The target is a UspA domain-containing protein.

Target sequence: MYKVLIAIDGSEHANRAIEAVARLPREPGDLEVVLVNVSNPVYYGDIPAPALQQVDEARRLQQERVLEDAAQLLRANGLTLGARHGTSGPVAAEIVELARETGAHLIAMGTRGMGAVGSLFLGSVALNVVHQSPVPVLLVK

Starting nanobody, numbered sequentially along the chain: QVQLQESGGGLVQPGGSLRLSCAASGTTLAINRVGWYRQAPGKERELVASISGGDYLLYAESVEGRFTISRDNVKNTLYLQMNSLKPEDTAMYYCRDLKTDSWGQGTQVTVSS

Folding the sequences together gives this model.
């Protein structure tokens, strides 16, 4: 079983990463996907406990929506979902650690994240993943 | 030295439950990314569930909703509660500490009529 970890964030670049993986030469059932979304830590000042709970709930709900949308696109493209994971932390480091933990053979991701448009530059997350990754990285424009 | 020892495996009927334990020494499970892996005969070892130092949970899709990973930081012990067991859950189950890249010896789970 060849495992591909796809880092997604709801952007068009992340969606194109799913589509690119779906076009890789394979037999049915030879490839399994781990979908990962890592949200940046929310910086809290002096936030009352009820407001802090509401902020964390909203973050988790948005992460669930991003992951579910990606899972639907993945299935519509004929890919098998092995696991999905939402977490919070330093984005590139979490992606690399999850690739190691899940035994991924390849990391796939967009060259840029949310808010990036038509640039030749790589986003900072993509650059850091390439630098830190112990496995091949497929960058998708 | 790091030692991880699994227990709680056994023979169980389909639909049954088991609780696996992994007792650790020489490492602190509370702050490490730790998890359960399994290997069925003739198959590769696969991740079943993990818990991070920040308590973020990951489950394989095949076990989501049936298995629950947890840990007791006082006892330095990792658990896997396995419910609604199926024959395809039959495997050797291993505990792993990713920080030290250490593995236990494994505990056998067999789900059979």
């Amino acid at each position: 079983m060849y495992k591909v970890l796809i880092a997604i964030d709801g952007s068009e670049h992340a969606n194109r990463a799913i589509e690119a993986v779906a076009r890789l030469p394979r037999e049915p059932g030879d490839l399994e996907v781990v979908l990962v979304n890592v949200s940046n830590p929310v910086y809290y000042g002096d936030i009352p406990a009820p407001a802090l709970q509401q902020v964390d709930e909203a973050r988790r709900l948005q992460q669930e929506r991003v992951l579910e949308d990606a899972a639907q696109l993945l299935r519509a493209n004929g890919l098998t979902l092995g696991a999905r994971h939402g977490t919070s932390g330093p984005v590139a480091a979490e992606i690399v650690e999850l690739a190691r933990e899940t035994g991924a053979h390849l990391i796939a991701m967009g060259t840029r994240g949310m808010g990036a448009v038509g640039s030749l530059f790589l986003g900072s997350v993509a650059l850091n993943v390439v630098h830190q990754s112990p496995v091949p990285v497929l960058l998708v424009k | 030295q790091v030692q991880l020892q699994e227990s709680g495996g056994g023979l169980v009927q389909p639909g049954g439950s088991l609780r696996l334990s992994c007792a650790a020494s020489g490492t602190t499970l509370a702050i490490n990314r730790v998890g359960w892996y399994r290997q069925a005969p003739g198959k590769e070892r696969e991740l079943v569930a993990s818990i991070s130092g920040g308590d973020y949970l990951l489950y394989a899709e095949s076990v989501e909703g049936r298995f629950t990973i947890s840990r007791d930081n006082v006892k330095n012990t990792l658990y896997l509660q396995m419910n609604s067991l199926k024959p395809e859950d039959t495997a050797m189950y291993y505990c792993r500490d990713l920080k030290t890249d250490s593995w236990g010896q494994g505990t056998q789970v067999t789900v059979s009529s």

All the structures and changes in binding described here come from computation, not from experiment.

Step 1 makes Ser50Lys in the binder's CDR2, and predicted binding is greatly reduced. Ser50 hydrogen bonds to target Glu101, whereas the lysine variant has no reliable placement on the target. Lysine would complement the glutamate's charge, so the difficulty may lie in fitting a much longer side chain among these particular neighbours. The starting sequence remains the working design.

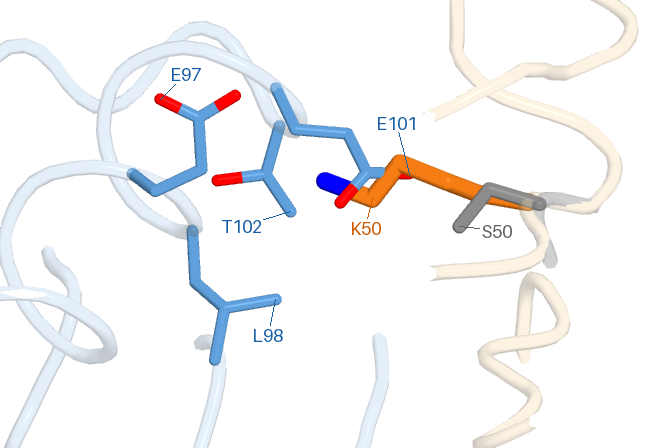
Ser50Lys is overlaid on the starting pose, with the old side chain in gray, the new one in orange, and target Glu97, Leu98, Glu101 and Thr102 in blue. Each close-up shows one of several predicted models, with close polar atoms joined by dashes; a bond that most other predictions lack is treated as absent in the text.

Step 2 combines Arg33Tyr in CDR1, Leu57Met in CDR2 and Leu98Met in CDR3, with a strongly negative predicted effect. In the working design, Arg33 forms salt bridges with target Glu94 and Glu101, the Leu57 backbone hydrogen bonds to target His85, and binder Leu98 rests against target Glu97, Arg100 and Glu101. No convincing complex emerges for the variant. Losing a positive charge beside an acidic helix is a plausible cause, though the mutations cannot be judged separately.

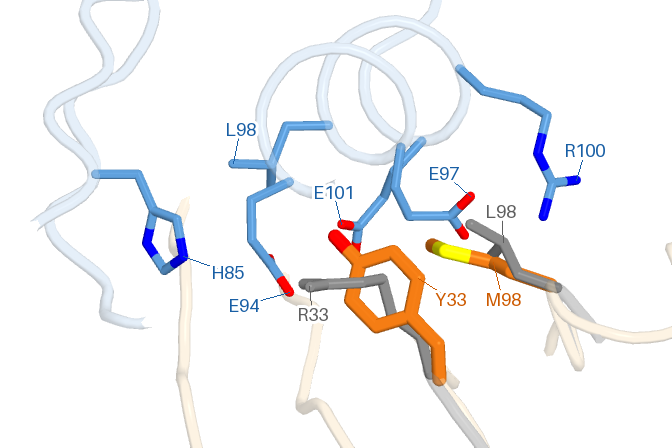
Arg33Tyr and Leu98Met are overlaid on the starting pose beside target His85, Glu94, Glu97, Arg100 and Glu101.

In step 3, the CDR2 mutation Asp55Gly sharply reduces predicted binding. Asp55 has no lasting contact with the target, so the contacts do not explain why the variant's position becomes uncertain. Glycine may make this loop too flexible.

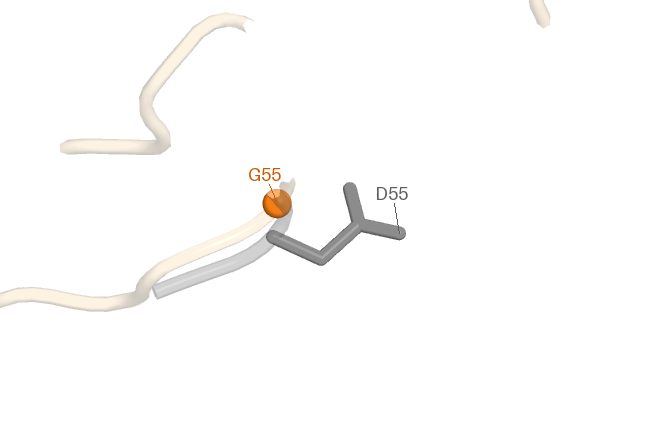
Asp55Gly is shown with no target residue near enough to draw.

Step 4 pairs Ile31Gly in CDR1 with Leu58Met in CDR2, and predicted binding is improved. Position 31 makes no steady contact with either side chain. Leu58 lies against target His85, and methionine keeps that contact while reaching target Glu101 and Thr102. Elsewhere, binder Tyr56 gains contact with target Arg59, and binder Leu47 loses contact with target Thr102. The longer, unbranched methionine may fit better between the target's strand and helix, but Gly31 could also contribute by reshaping its loop. Both mutations enter the working design.

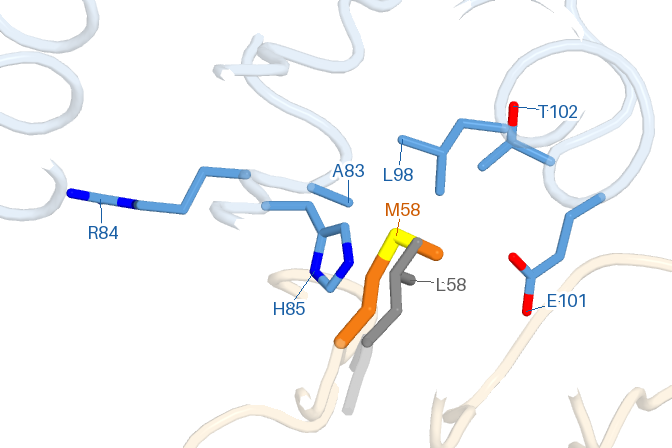
Leu58Met is shown among target Ala83, Arg84, His85, Leu98, Glu101 and Thr102.

Step 5 alters a stretch of CDR2 with Leu57Met, Met58Thr and Tyr59Lys. The predicted effect is large and negative. The original residues line a target strand, with the Leu57 backbone bonded to His85, Met58 against the same histidine, and Tyr59 grazing Gly82 through Arg84. The variant cannot be placed with confidence. Threonine may be too short to replace Met58, and lysine may be repelled by target Arg84, but neither idea is tested alone.

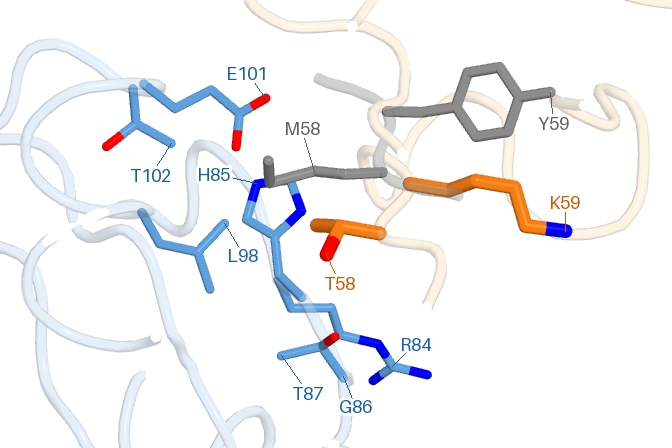
Met58Thr and Tyr59Lys appear with target Arg84 through Thr87, Leu98, Glu101 and Thr102.

With Asp101Phe in the binder's CDR3, step 6 leaves predicted binding much reduced. The aspartate only brushes target Arg100, yet the phenylalanine variant has no dependable binding mode. A loose charge attraction or an effect on loop shape could matter more than that faint contact suggests.

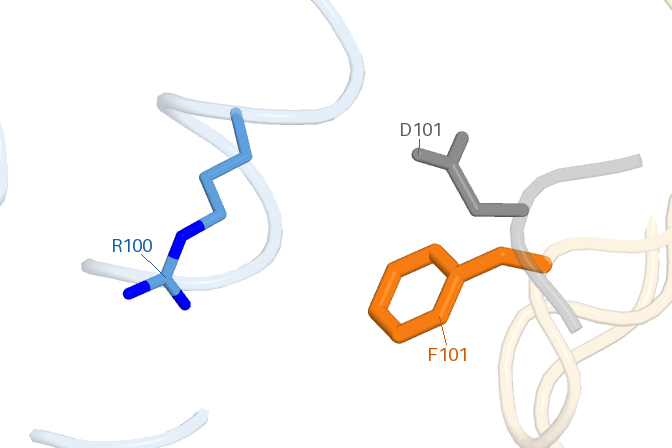
Binder Asp101Phe is shown beside target Arg100.

Step 7 brings in Ser50Gln and Leu98Thr, and the predicted effect is strongly negative. Before the change, Ser50 bonds to target Glu101, while binder Leu98 leans on target Arg100 and Glu101. Afterwards the complex is poorly defined. Glutamine may not reproduce serine's hydrogen bond geometry, and threonine offers less nonpolar surface to the carbon stems of those charged residues. Either could be responsible.

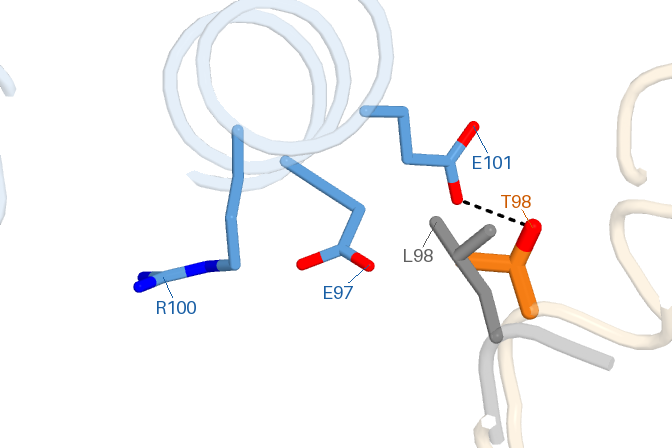
Binder Leu98Thr is shown with target Glu97, Arg100 and Glu101.

Step 8 tries Arg33Leu, the reversion Met58Leu, and Leu98Tyr. Predicted binding is again greatly reduced, and no trustworthy arrangement is found. Leucine cannot form Arg33's salt bridges to target Glu94 and Glu101, the reversion probably gives up methionine's reach, and tyrosine puts a bulky ring where binder Leu98 meets the helix. As in step 2, suspicion falls on the lost arginine without proof.

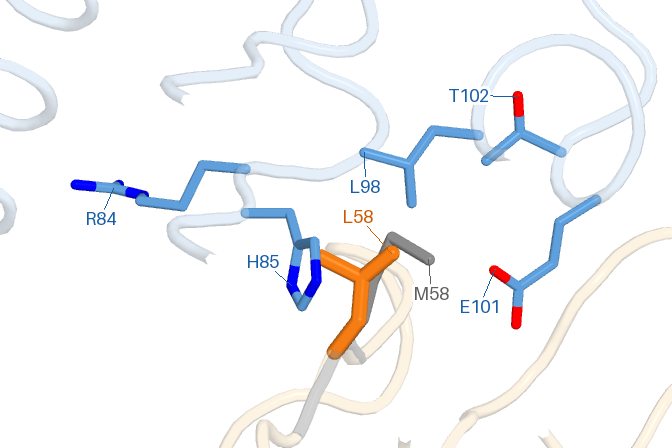
Met58Leu is overlaid on the working design's pose near target Arg84, His85, Leu98, Glu101 and Thr102.

Step 9 couples Ser50Lys with Asp101Glu, for a large negative predicted effect. The mutations replace the serine bonded to target Glu101 and lengthen the acidic side chain near target Arg100. The variant's position is too uncertain to reveal new contacts, and since Ser50Lys is damaging alone in step 1, little can be concluded about Asp101Glu.

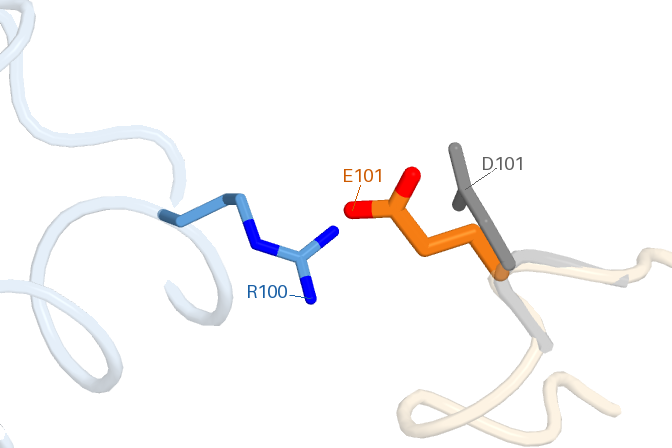
Binder Asp101Glu is overlaid on the working design's pose next to target Arg100.

Step 10 makes Ser50Lys alone, now in the presence of Gly31 and Met58. Predicted binding is severely reduced. The serine's hydrogen bond to target Glu101 is given up with no credible complex in return, so the mutations from step 4 are evidently not enough to accommodate lysine. The working design is still the one from step 4.

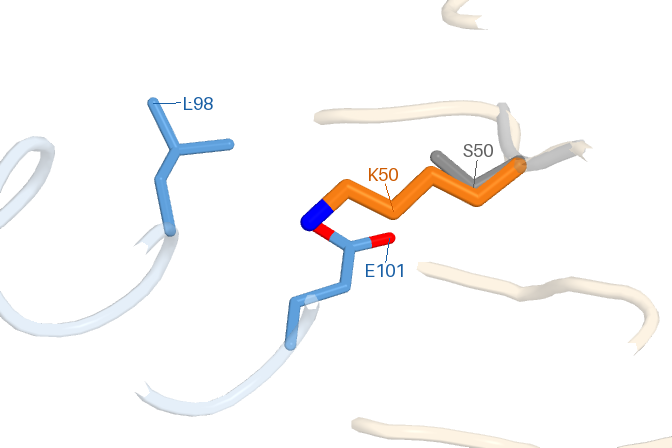
Ser50Lys is overlaid on the working design's pose with target Leu98 and Glu101.

In step 11, Ser52His in CDR2 greatly improves predicted binding. Serine only skims target Thr87, whereas histidine sits against it and hydrogen bonds to both Thr87 and His85 of the target. The imidazole ring reaches farther and can both donate and accept hydrogen bonds, which seems to suit this exposed polar strand. Binder Asp55 also gains a salt bridge to target Arg60, while Tyr56 loses its packing against target Arg59. His52 joins the working design.

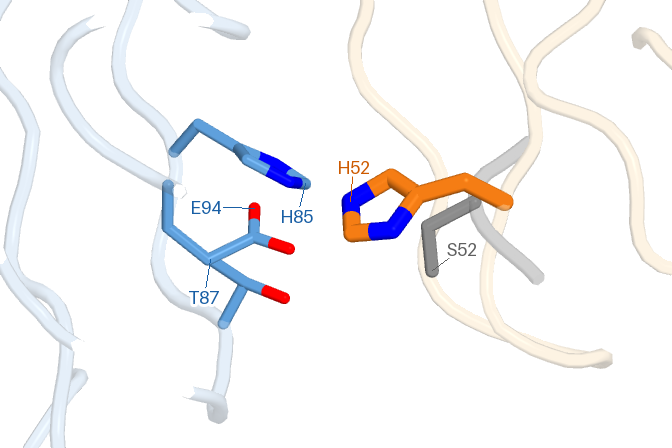
Ser52His is shown with target His85, Thr87 and Glu94.

Step 12 introduces Gly31Val in CDR1 and Tyr56Asp in CDR2, and predicted binding is essentially unchanged. Position 31 still has no steady partner. Tyr56 hydrogen bonds to target Arg59 and Ser88 and lies across Arg60, Gly86 and Thr87. Aspartate instead bonds to target His85 and Thr87, while His52 loses its hold on those same residues. Binder Glu61 picks up a contact with target Ala83. The exchange appears roughly even, and neither mutation is kept.

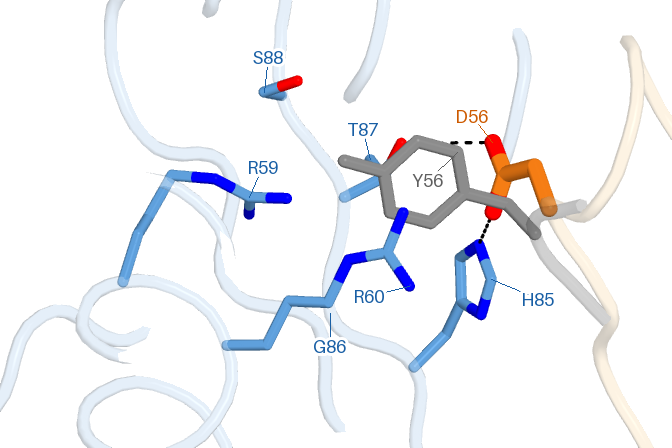
Tyr56Asp is shown with target Arg59, Arg60 and His85 through Ser88.

Step 13 tests Tyr56Asp by itself, and the predicted effect is about neutral. Once more the tyrosine's contacts give way to hydrogen bonds with target His85 and Thr87, and His52 disengages. This suggests that Asp56 and His52 compete for the same partners, and that valine versus glycine at position 31 matters little. The working design retains Tyr56.

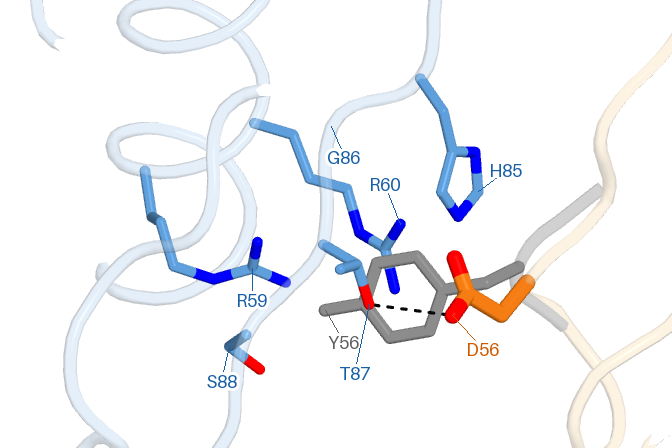
Tyr56Asp alone is shown beside target Arg59, Arg60, His85, Gly86, Thr87 and Ser88.

Step 14 combines Ala30Leu in CDR1 with Tyr56Ser and Leu98Phe. Predicted binding is reduced by a wide margin. Position 30 has no stable contact before or after, and Phe98 still rests on target Arg100 and Glu101 but lacks leucine's backbone hydrogen bond to Arg100. Ser56 trades the broad footprint of tyrosine for a hydrogen bond to target His85.

The neighbours shift too. His52 leaves target Thr87, settles against His85 and bonds to target Glu101, which binder Ser50 releases, while Met58 gains contact with target Leu98. The new contacts apparently fail to make up for the lost ones, although no single mutation can be blamed. None is carried forward.

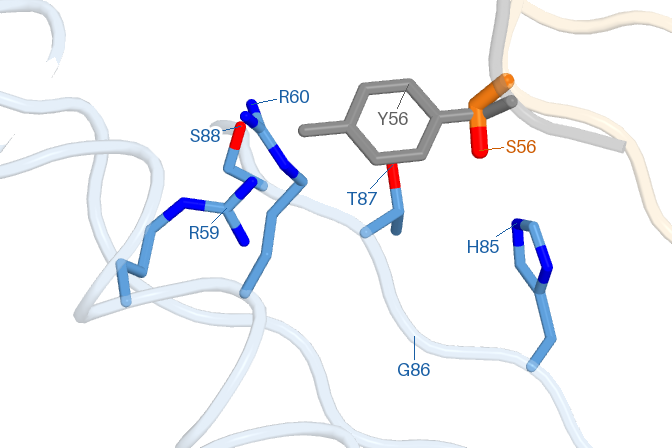
Tyr56Ser is shown with target Arg59, Arg60 and His85 through Ser88.

Step 15 makes Ser50Lys, the reversion His52Ser, and Tyr56Asp, and the predicted effect is positive. Lys50 replaces serine's hydrogen bond to target Glu101 with a salt bridge and lies along target His85. Ser52 keeps a hydrogen bond to His85 but leaves target Thr87 to Asp56, which bonds to it, rests against it, and forms salt bridges with target Arg59 and Arg60. The binder's Gly54 backbone now bonds to Arg60, and Met58 exchanges target Glu101 for target Leu98. Binder Asp55 loses its salt bridge, and Leu57 its backbone bond.

This variant differs from the one in step 10 only by Tyr56Asp, so the aspartate is what makes Lys50 tolerable in these predictions. Perhaps replacing the bulky ring lets CDR2 settle where both new charges meet their opposites. Whether the gain over step 13 comes from Lys50, Ser52 or both is unresolved. All three mutations are kept.

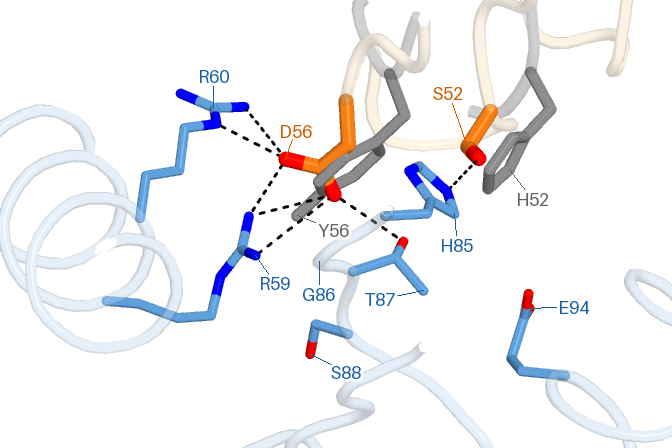
Tyr56Asp and His52Ser are shown with target Arg59, Arg60, His85 through Ser88, and Glu94.

That makes the step 15 variant the best design overall. It carries Ile31Gly, Ser50Lys, Tyr56Asp and Leu58Met, its interface is modelled with confidence, and its predicted binding is greatly improved over the start.

Final sequence: QVQLQESGGGLVQPGGSLRLSCAASGTTLAGNRVGWYRQAPGKERELVAKISGGDDLMYAESVEGRFTISRDNVKNTLYLQMNSLKPEDTAMYYCRDLKTDSWGQGTQVTVSS

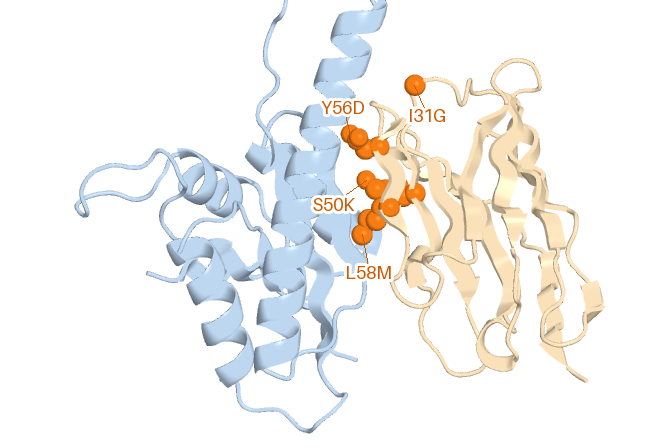
The whole final complex is shown with the target in pale blue, the binder in pale orange, and side chains that differ from the start as orange spheres.

For this target, the predictions favor matched charges on either side of the strand bearing His85 and Thr87. The target's acidic helix takes long positive side chains, with binder Arg33 pairing with Glu94 and Glu101, and binder Lys50 with Glu101. Target Arg59 and Arg60 take a short acidic one, binder Asp56. The strand itself suits hydrogen-bonding partners, either His52 alongside Tyr56 or, better still when Lys50 is present, a small Ser52 alongside Asp56.

Around that core, the favored design has a flexible nonpolar Met58 against target His85 and Leu98, and a leucine at binder position 98 against target Glu101. The framework contributes too, although no mutation tests it: Tyr37 bonds to the backbone of target Glu101, and Glu61 engages target Leu81, Gly82 and Arg84.

The predictions disfavor glycine at binder position 55, phenylalanine at binder position 101, and lysine at position 50 while Tyr56 remains. Replacing binder Arg33 or Leu98, or shortening Met58, also looks risky, though that evidence comes only from combined mutations. Pairing His52 with Asp56 brings no predicted gain, so positions 50, 52 and 56 are best chosen together.